The target is ABC-three component system middle component 6 from Brevibacillus.

Target sequence: MKLTPNKHFNVQKSLLVKTTFLINILVSEPYVKFDELYRRYIAKDSGNDFKSFILALDLLFVLGKIRYFKDNDTIGLIINETK

Starting antibody Fv, with VH and VL each numbered sequentially: VH: QVQLVQSGAEVKKPGSSVKVSCKASGYTFSDYLMHWVRQAPGQGLEWIGYIFPLFGVAEYNQKFKDKATITADESTNTAYMELSSLRSEDTAVYYCARLMAESNYWGQGTLVTVSS VL: DIQMTQSPSTLSASVGDRVTITCSASSSVSNVHWYQQKPGKAPKLLIYTTSNLASGVPARFSGSGSGTEFTLTISSLQPDDFATYYCHQMGGSPSTFGQGTKVEVK

Here is the predicted structure of the unmutated complex.
């Protein structure tokens, strides 16, 4: 199921800002440890917490933007680009 | 295949504003961050900020937060950066760029000259 | 802000020389990217994620480092390599570039 923010999807703007920050980290580092990503996330803003981190990751997962690697507990960005 | 084409050079007076455009093609515009970077004459590169067009969310280098406004139009695959209250030190080449770890694409640059 | 300081700022070299450029970060960064820029042109990605060669970049370019210290090496300088080189970190906010290293003809 494909979701778009402007049609059938309504999320708080603050979640979109936080999720965009995670994308910015993940574009610069192909594989990031889950706990390291969280550590950077909470360091960005004192209002950031584990609930909003998980919601942001869930949004990226639903949008098909990230992959989780269970064996080494890492997150990576999925690049869907035609060559 | 991926192309970023920017608007042409501008000559502006101090106190005015300018809006630079960056038209993207060859990829799904909304799915990727678009960055803005400037380079003053004879100087290095300075990151201004980015936008994620899918969310319409922009983030700025604090230095430029009151100077730059970054927007995107998904219907035309075009990112914009508006610079306000221009001063002579804002004279620079301004680039849009899709920056990623293993690939990036840069616009050709837009020279903005601010002179009395 | 993470400050990226390159050394040297200018380097005079001859074709065939081994060239090494360093980039020091004011605090630890996960990775650095390296760009080449020629006058009047946009930067070109050379090395991504510290040590990975970008597509179409000659094998004479290599990168290494970790923590606060990173290097770009050109094993045998060619005429096309006279340019300015920048390191870049994207993991912090704001992302920051080094001040540049100009490699010029001796």
């Amino acid at each position: 199921m494909k979701l778009t923010p402007n049609k059938h999807f309504n999320v708080q703007k603050s979640l979109l800002v936080k999720t965009t920050f995670l994308i910015n980290i993940l574009v610069s580092e192909p594989y990031v440890k889950f706990d390291e990503l969280y550590r950077r996330y909470i360091a960005k803003d004192s209002g950031n917490d584990f609930k909003s981190f998980i919601l942001a990751l869930d949004l990226l997962f639903v949008l098909g933007k990230i992959r989780y690697f269970k064996d080494n507990d890492t997150i990576g960005l999925i690049i869907n680009e035609t060559k | 295949q991926v192309q970023l084409v920017q608007s042409g050079a501008e000559v502006k007076k101090p106190g005015s504003s300018v809006k630079v455009s960056c038209k993207a093609s060859g990829y799904t515009f909304s799915d990727y961050l678009m960055h803005w970077v400037r380079q003053a004459p004879g100087q290095g590169l300075e990151w201004i900020g980015y936008i994620f067009p899918l969310f319409g969310v922009a983030e700025y280098n604090q230095k430029f937060k009151d100077k730059a406004t970054i927007t995107a139009d998904e219907s035309t695959n075009t990112a914009y950066m508006e610079l306000s209250s221009l001063r002579s030190e804002d004279t620079a080449v301004y680039y849009c760029a899709r920056l990623m770890a293993e690939s990036n694409y840069w616009g050709q640059g837009t020279l903005v000259t601010v002179s009395s | 802000d993470i400050q990226m300081t390159q050394s040297p700022s200018t380097l005079s070299a001859s074709v065939g020389d081994r060239v090494t450029i360093t980039c020091s970060a004011s605090s630890s960064v996960s990775n650095v990217h390296w760009y080449q820029q020629k006058p009047g042109k946009a930067p070109k990605l050379l090395i991504y994620t510290t040590s990975n060669l970008a597509s179409g970049v000659p094998a004479r370019f290599s990168g290494s480092g970790s923590g606060t210290e990173f290097t770009l090496t050109i094993s045998s300088l060619q005429p096309d390599d006279f340019a300015t080189y920048y390191c870049h970190q994207m993991g912090g906010s704001p992302s920051t570039f080094g001040q540049g290293t100009k490699v010029e003809v001796k």

Nothing here is measured: all structures and binding effects are computed predictions.

## Design 1: VH 50 and VL 49

The effect of Y to F at VH position 50 and T to I at VL position 49 is predicted to be much weaker binding than in the starting design. VH Y50 originally rests against target T20 and N24, and VL T49 against target P30. Each edit removes a hydroxyl, which may matter beside polar T20 and N24, but the variant has no reliable pose to check. Both edits are dropped.

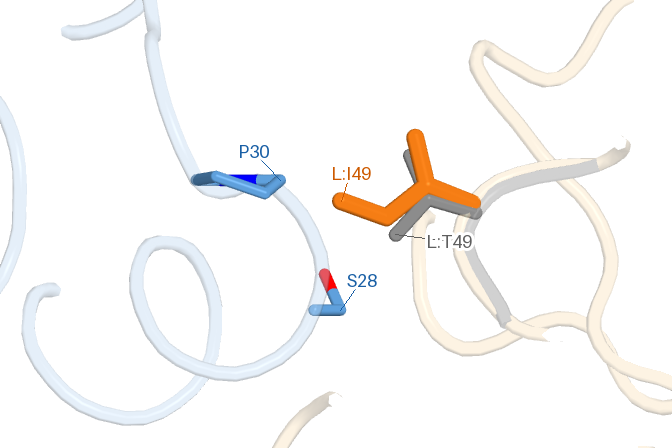
T to I at VL position 49 near target S28 and P30, with the old side chain gray, the new one orange and target residues blue. Here and below, any dashes link polar atoms that lie close in one sampled model; a bond that most other predictions lack is treated as absent in the text.

## Design 2: VH 33 and VL 30

L to Q at VH position 33, together with S to H at VL position 30, is predicted to impair binding severely. VH L33 lies against target I23 and N24, and VL S30 hydrogen-bonds to target R40. Glutamine may be too polar for I23, or histidine too bulky for serine's place; the new complex is too uncertain to say.

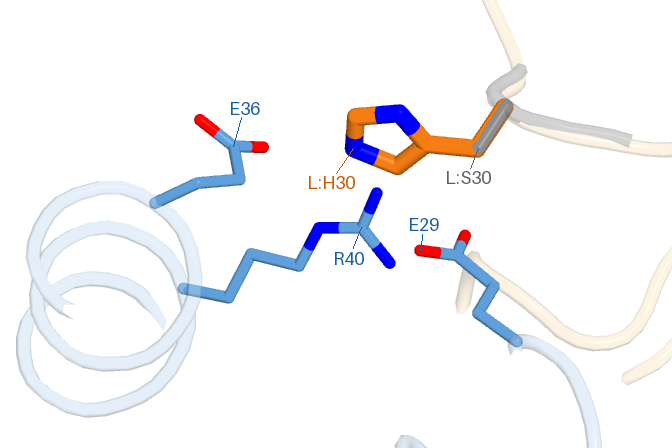
S to H at VL position 30, with target E29, E36 and R40.

## Design 3: VH 99 and 102

L to V at VH position 99 and E to I at VH position 102 are expected to be neutral for binding overall. Either residue at 99 only grazes target V27, and I102 gives up the faint contact E102 has with target I79. Hydrogen bonds from VH Y32 to the target N80 backbone and VL S30 to target R40 also disappear, without an evident penalty. The starting design stays.

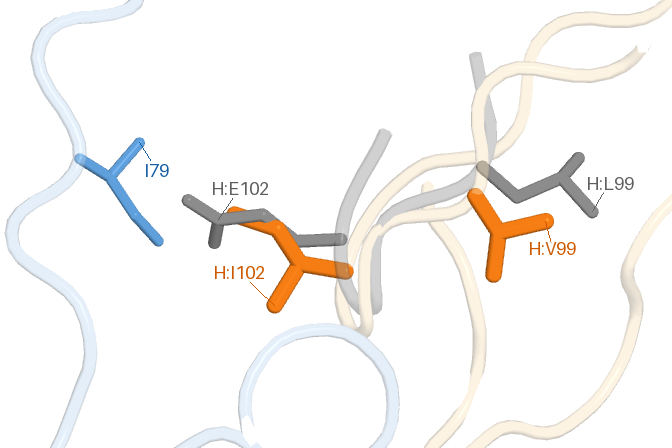
L to V at VH position 99 and E to I at VH position 102, with target I79.

## Design 4: VL 29 and 92

V to I at VL position 29 plus G to Y at VL position 92 is predicted to enhance affinity. VL residue 29 has no lasting target contact either way. VL G92 has none either, but Y92 settles against target R40. Aromatic rings pair well with arginine's flat, charged end, so this plausibly explains the gain, though the edits are not separated. Both carry forward into the best design so far.

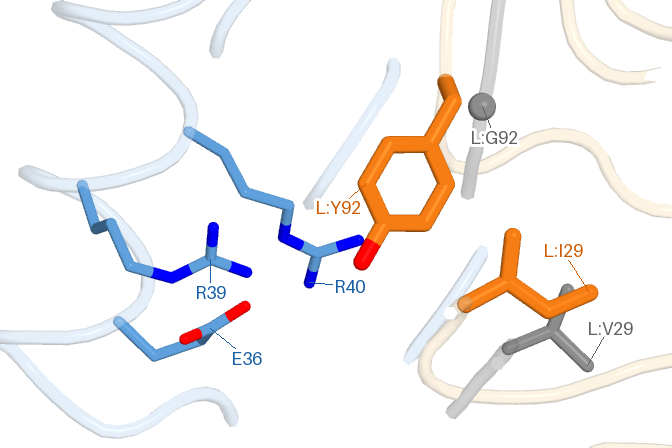
G to Y at VL position 92 and V to I at VL position 29, with target E36, R39 and R40.

## Design 5: VH 52 and VL 31

Here the edits are F to T at VH position 52 and N to H at VL position 31, and the computed verdict is strongly destabilizing for binding. VH F52 covers target T20 and I23, while VL N31 only brushes target E29. No dependable binding mode emerges. Threonine probably covers too little of the helix, although the histidine could contribute.

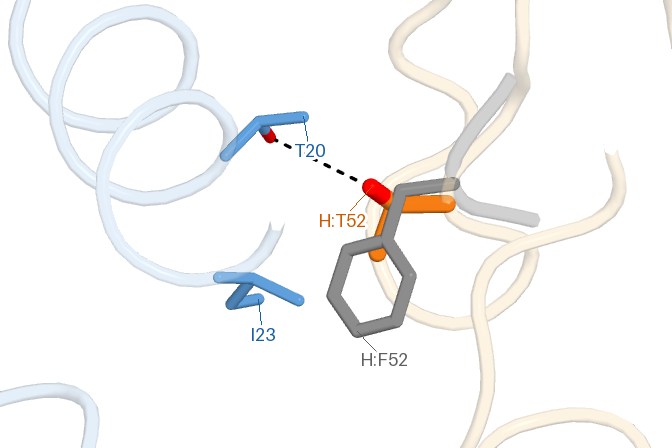
F to T at VH position 52, with target T20 and I23.

## Design 6: VH 33 and 103

With L to Q at VH position 33 and S to K at VH position 103, the binder is a far weaker predicted hit than the best design so far. VH S103 sits at the fringe of target E81, where lysine might offer charge attraction, but the model cannot place this variant convincingly. Q33 recurs from design 2, suggesting that target I23 prefers a nonpolar neighbor.

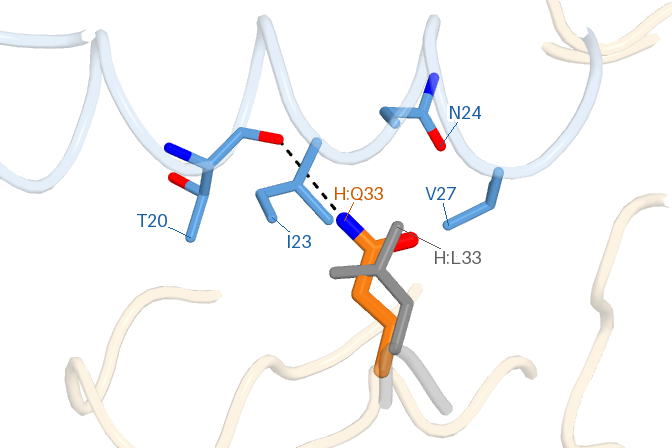
L to Q at VH position 33, with target T20, I23, N24 and V27.

## Design 7: VH 52 and 57

The expected effect of F to E at VH position 52 and V to F at VH position 57 is that binding gets much weaker. VH V57 nestles among target L16, V17 and T20, next to where VH F52 meets T20 and I23. The new pose is unresolved, but a charge on this largely nonpolar surface and a ring in valine's space could both be costly.

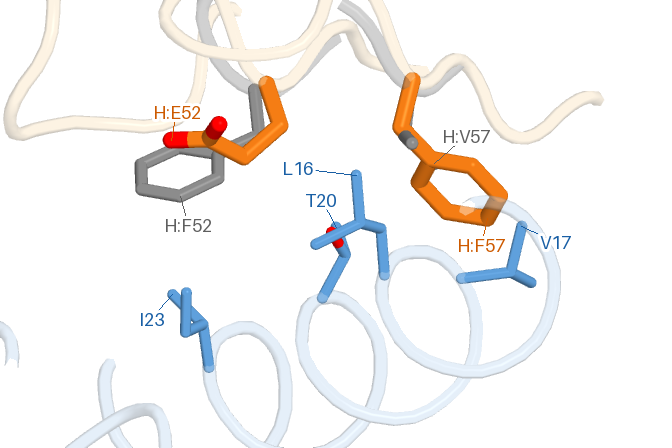
V to F at VH position 57 and F to E at VH position 52, with target L16, V17, T20 and I23.

## Design 8: VH 55 and VL 92

Introducing F to I at VH position 55 and Y to E at VL position 92 sharply impairs modelled binding, leaving no trustworthy pose. The edits remove aromatic rings from separate sites: VH F55 against target L16, T19 and L63, and VL Y92 against target R40. Keeping position 55 hydrophobic and offering R40 an opposite charge apparently does not compensate.

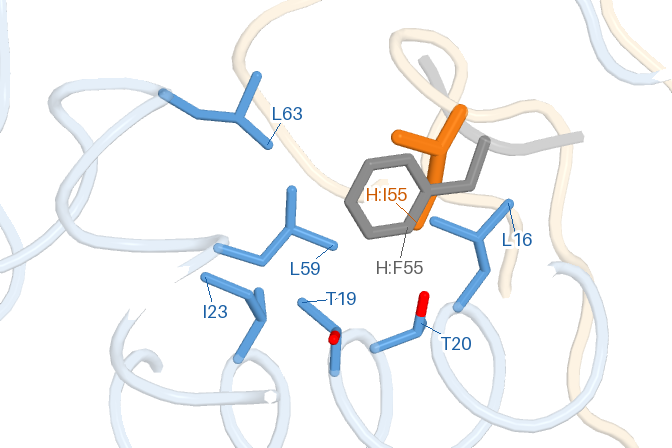
F to I at VH position 55, with target L16, T19, T20, I23, L59 and L63.

## Design 9: VH 59 and 98

E to R at VH position 59 with R to K at VH position 98 is expected to be very detrimental to binding. In the best design so far, VH E59 forms a salt bridge with target K44, and VH R98 with target E81. Lysine keeps the charge at 98 with less reach, whereas arginine at 59 could repel K44. The variant's own contacts are uncertain.

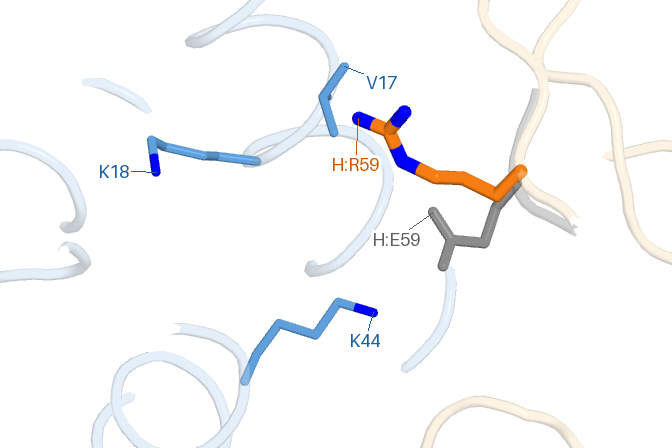
E to R at VH position 59, with target V17, K18 and K44.

## Design 10: VH 59 and 103

E to K at VH position 59 and S to G at VH position 103 are predicted to reduce affinity greatly, with no clear docking arrangement. VH R98 is untouched this time, and VH S103 hardly reaches target E81. That makes the repeated charge reversal opposite target K44 the likelier cause.

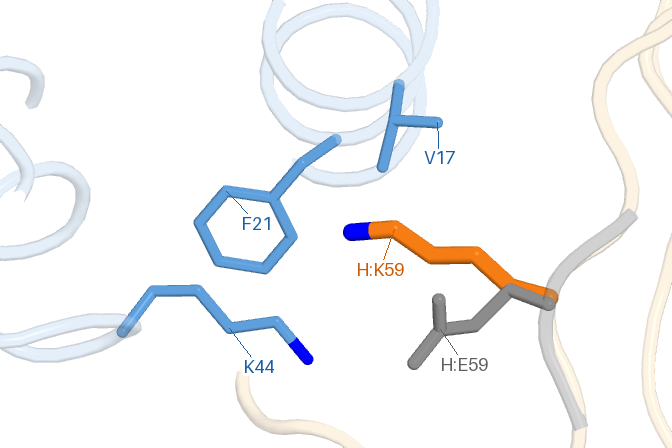
E to K at VH position 59, with target V17, F21 and K44.

## Design 11: VH 32 and 52

For Y to H at VH position 32 and F to Y at VH position 52, the predicted verdict is stabilizing for binding. VH Y32 skims target I79, N80 and E81, and H32 skims only I79 and N80. VH Y52 keeps phenylalanine's contacts with target T20 and I23, preserving the ring that threonine and glutamate lack. These contacts do not explain the gain. Both edits join the best design so far.

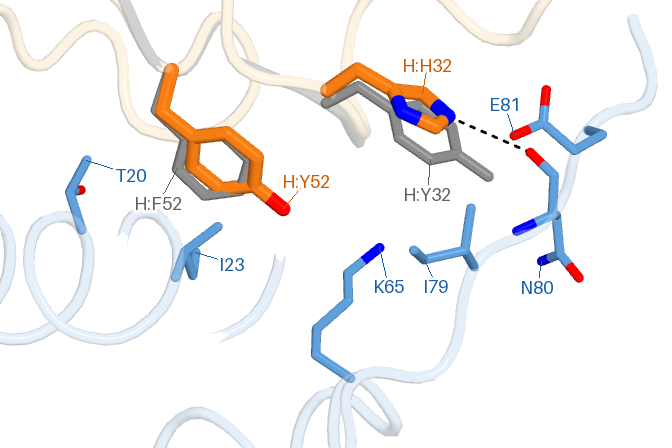
F to Y at VH position 52 and Y to H at VH position 32, with target T20, I23, K65, I79, N80 and E81.

## Design 12: VH 31 and VL 92

D to E at VH position 31 and Y to R at VL position 92 give a weaker predicted hit than the best design so far. VH E31 keeps aspartate's salt bridge to target K65, but VL R92 loses tyrosine's contact with target R40. Swapping that ring for a like charge is the more plausible cost.

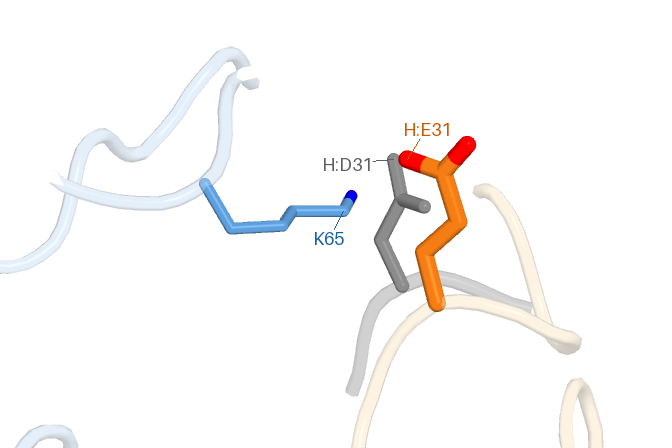
D to E at VH position 31, with target K65.

## Design 13: VL 31 and 91

The effect of N to G at VL position 31 and G to Y at VL position 91 is predicted to be weaker binding. VL G91 lightly contacts target I25, S28 and R40; Y91 leans on E29 and R40, and its backbone hydrogen-bonds to R40. However, VL N31's hydrogen bond to target E29 goes, as do those from VL S30 to target R40 and the VL M90 backbone to target N24. VL Y92 also leaves R40, so the new ring may be disrupting its neighbors.

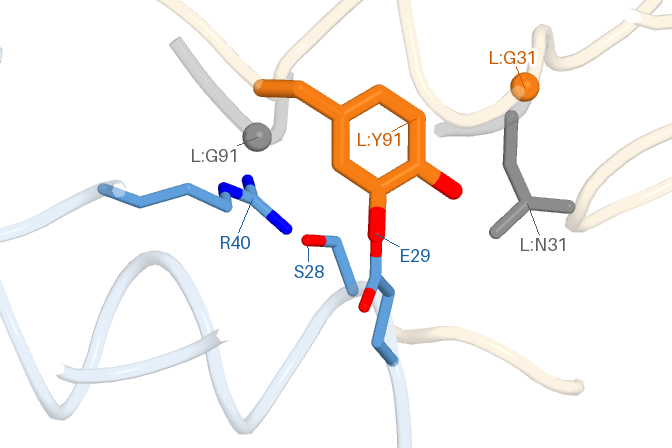
G to Y at VL position 91 and N to G at VL position 31, with target S28, E29 and R40.

## Design 14: VH 55 and VL 31

Combining F to K at VH position 55 with N to S at VL position 31 is expected to impair binding heavily. The model finds no credible fit. Lysine would bring a charge to target L16, T19 and L63, and serine may be too short to keep VL N31's hydrogen bond to target E29.

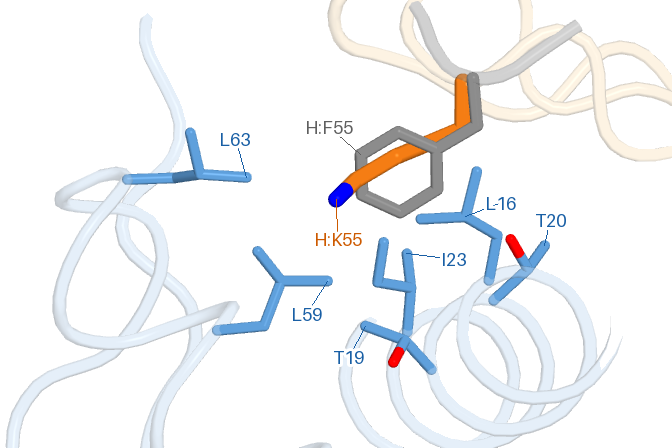
F to K at VH position 55, with target L16, T19, T20, I23, L59 and L63.

## Design 15: VH 55 and 59

F to W at VH position 55 with E to R at VH position 59 is computed to be highly detrimental to binding, and the pose is again doubtful. Tryptophan might crowd target L16, T19 and L63. But losing the salt bridge to target K44 could account for the result by itself, so this says little about tryptophan.

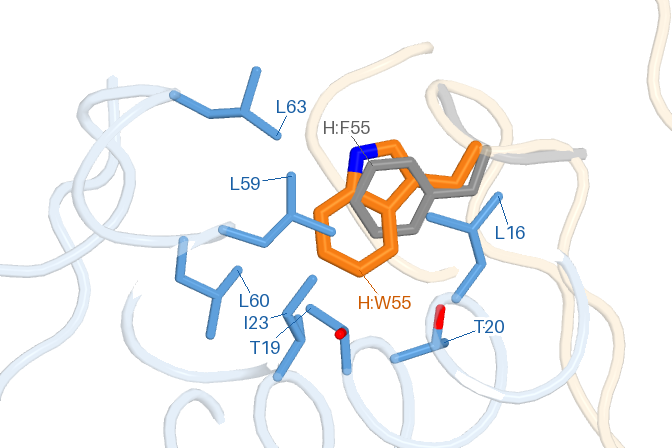
F to W at VH position 55, with target L16, T19, T20, I23, L59, L60 and L63.

## Design 16: VH 35 and 100

H to F at VH position 35 and M to E at VH position 100 are predicted to enhance affinity over the best design so far. VH residue 35 just grazes target N24 before and after. VH M100 rests on target I79, whereas E100 lies against V27, with its charge near the also negative E81. That would normally be unfavorable, so the contacts leave the gain unexplained. Both edits are kept.

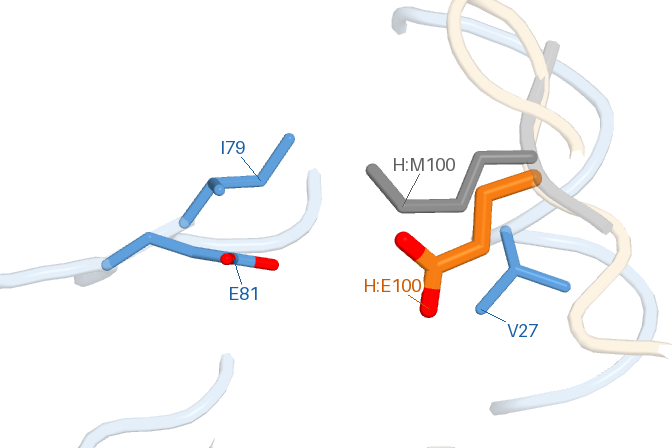
M to E at VH position 100, with target V27, I79 and E81.

## What the predictions favor

Design 16 is the best overall, with a confidently modelled interface and much stronger predicted binding than the start. It carries VH H32, F35, Y52 and E100, and VL I29 and Y92.

Final sequence: VH: QVQLVQSGAEVKKPGSSVKVSCKASGYTFSDHLMFWVRQAPGQGLEWIGYIYPLFGVAEYNQKFKDKATITADESTNTAYMELSSLRSEDTAVYYCARLEAESNYWGQGTLVTVSS VL: DIQMTQSPSTLSASVGDRVTITCSASSSISNVHWYQQKPGKAPKLLIYTTSNLASGVPARFSGSGSGTEFTLTISSLQPDDFATYYCHQMGYSPSTFGQGTKVEVK

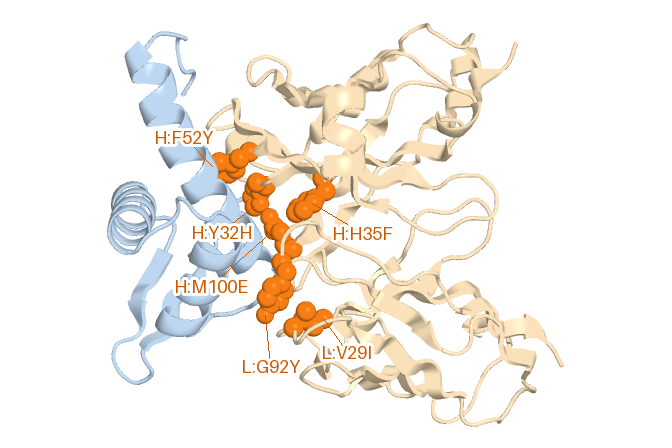
The final complex, with the target pale blue, the binder pale orange and side chains that differ from the start as orange spheres.

Since every design changes two positions, individual preferences remain inferences. The predictions favor nonpolar and aromatic cover for the target surface formed by L16, V17, T19, T20, I23, N24 and L63: VH L33, Y50, F55 and V57, with a ring at VH 52.

Around that surface, they favor acids at VH 31 and 59 for target K65 and K44, and VH R98 for target E81, which also hydrogen-bonds to VH H32 in the final model. Target R40 suits an aromatic at VL 92, a small hydrogen-bonding residue at VL 30 and glycine at VL 91. Backbone hydrogen bonds from VH A101 to target V27 and VL M90 to target N24 add further anchoring.

The changes to avoid, on these predictions, are polar or charged replacements for VH L33 and F55, loss of the ring at VH 52 or VL 92, a positive charge at VH 59, and probably extra bulk at VL 91.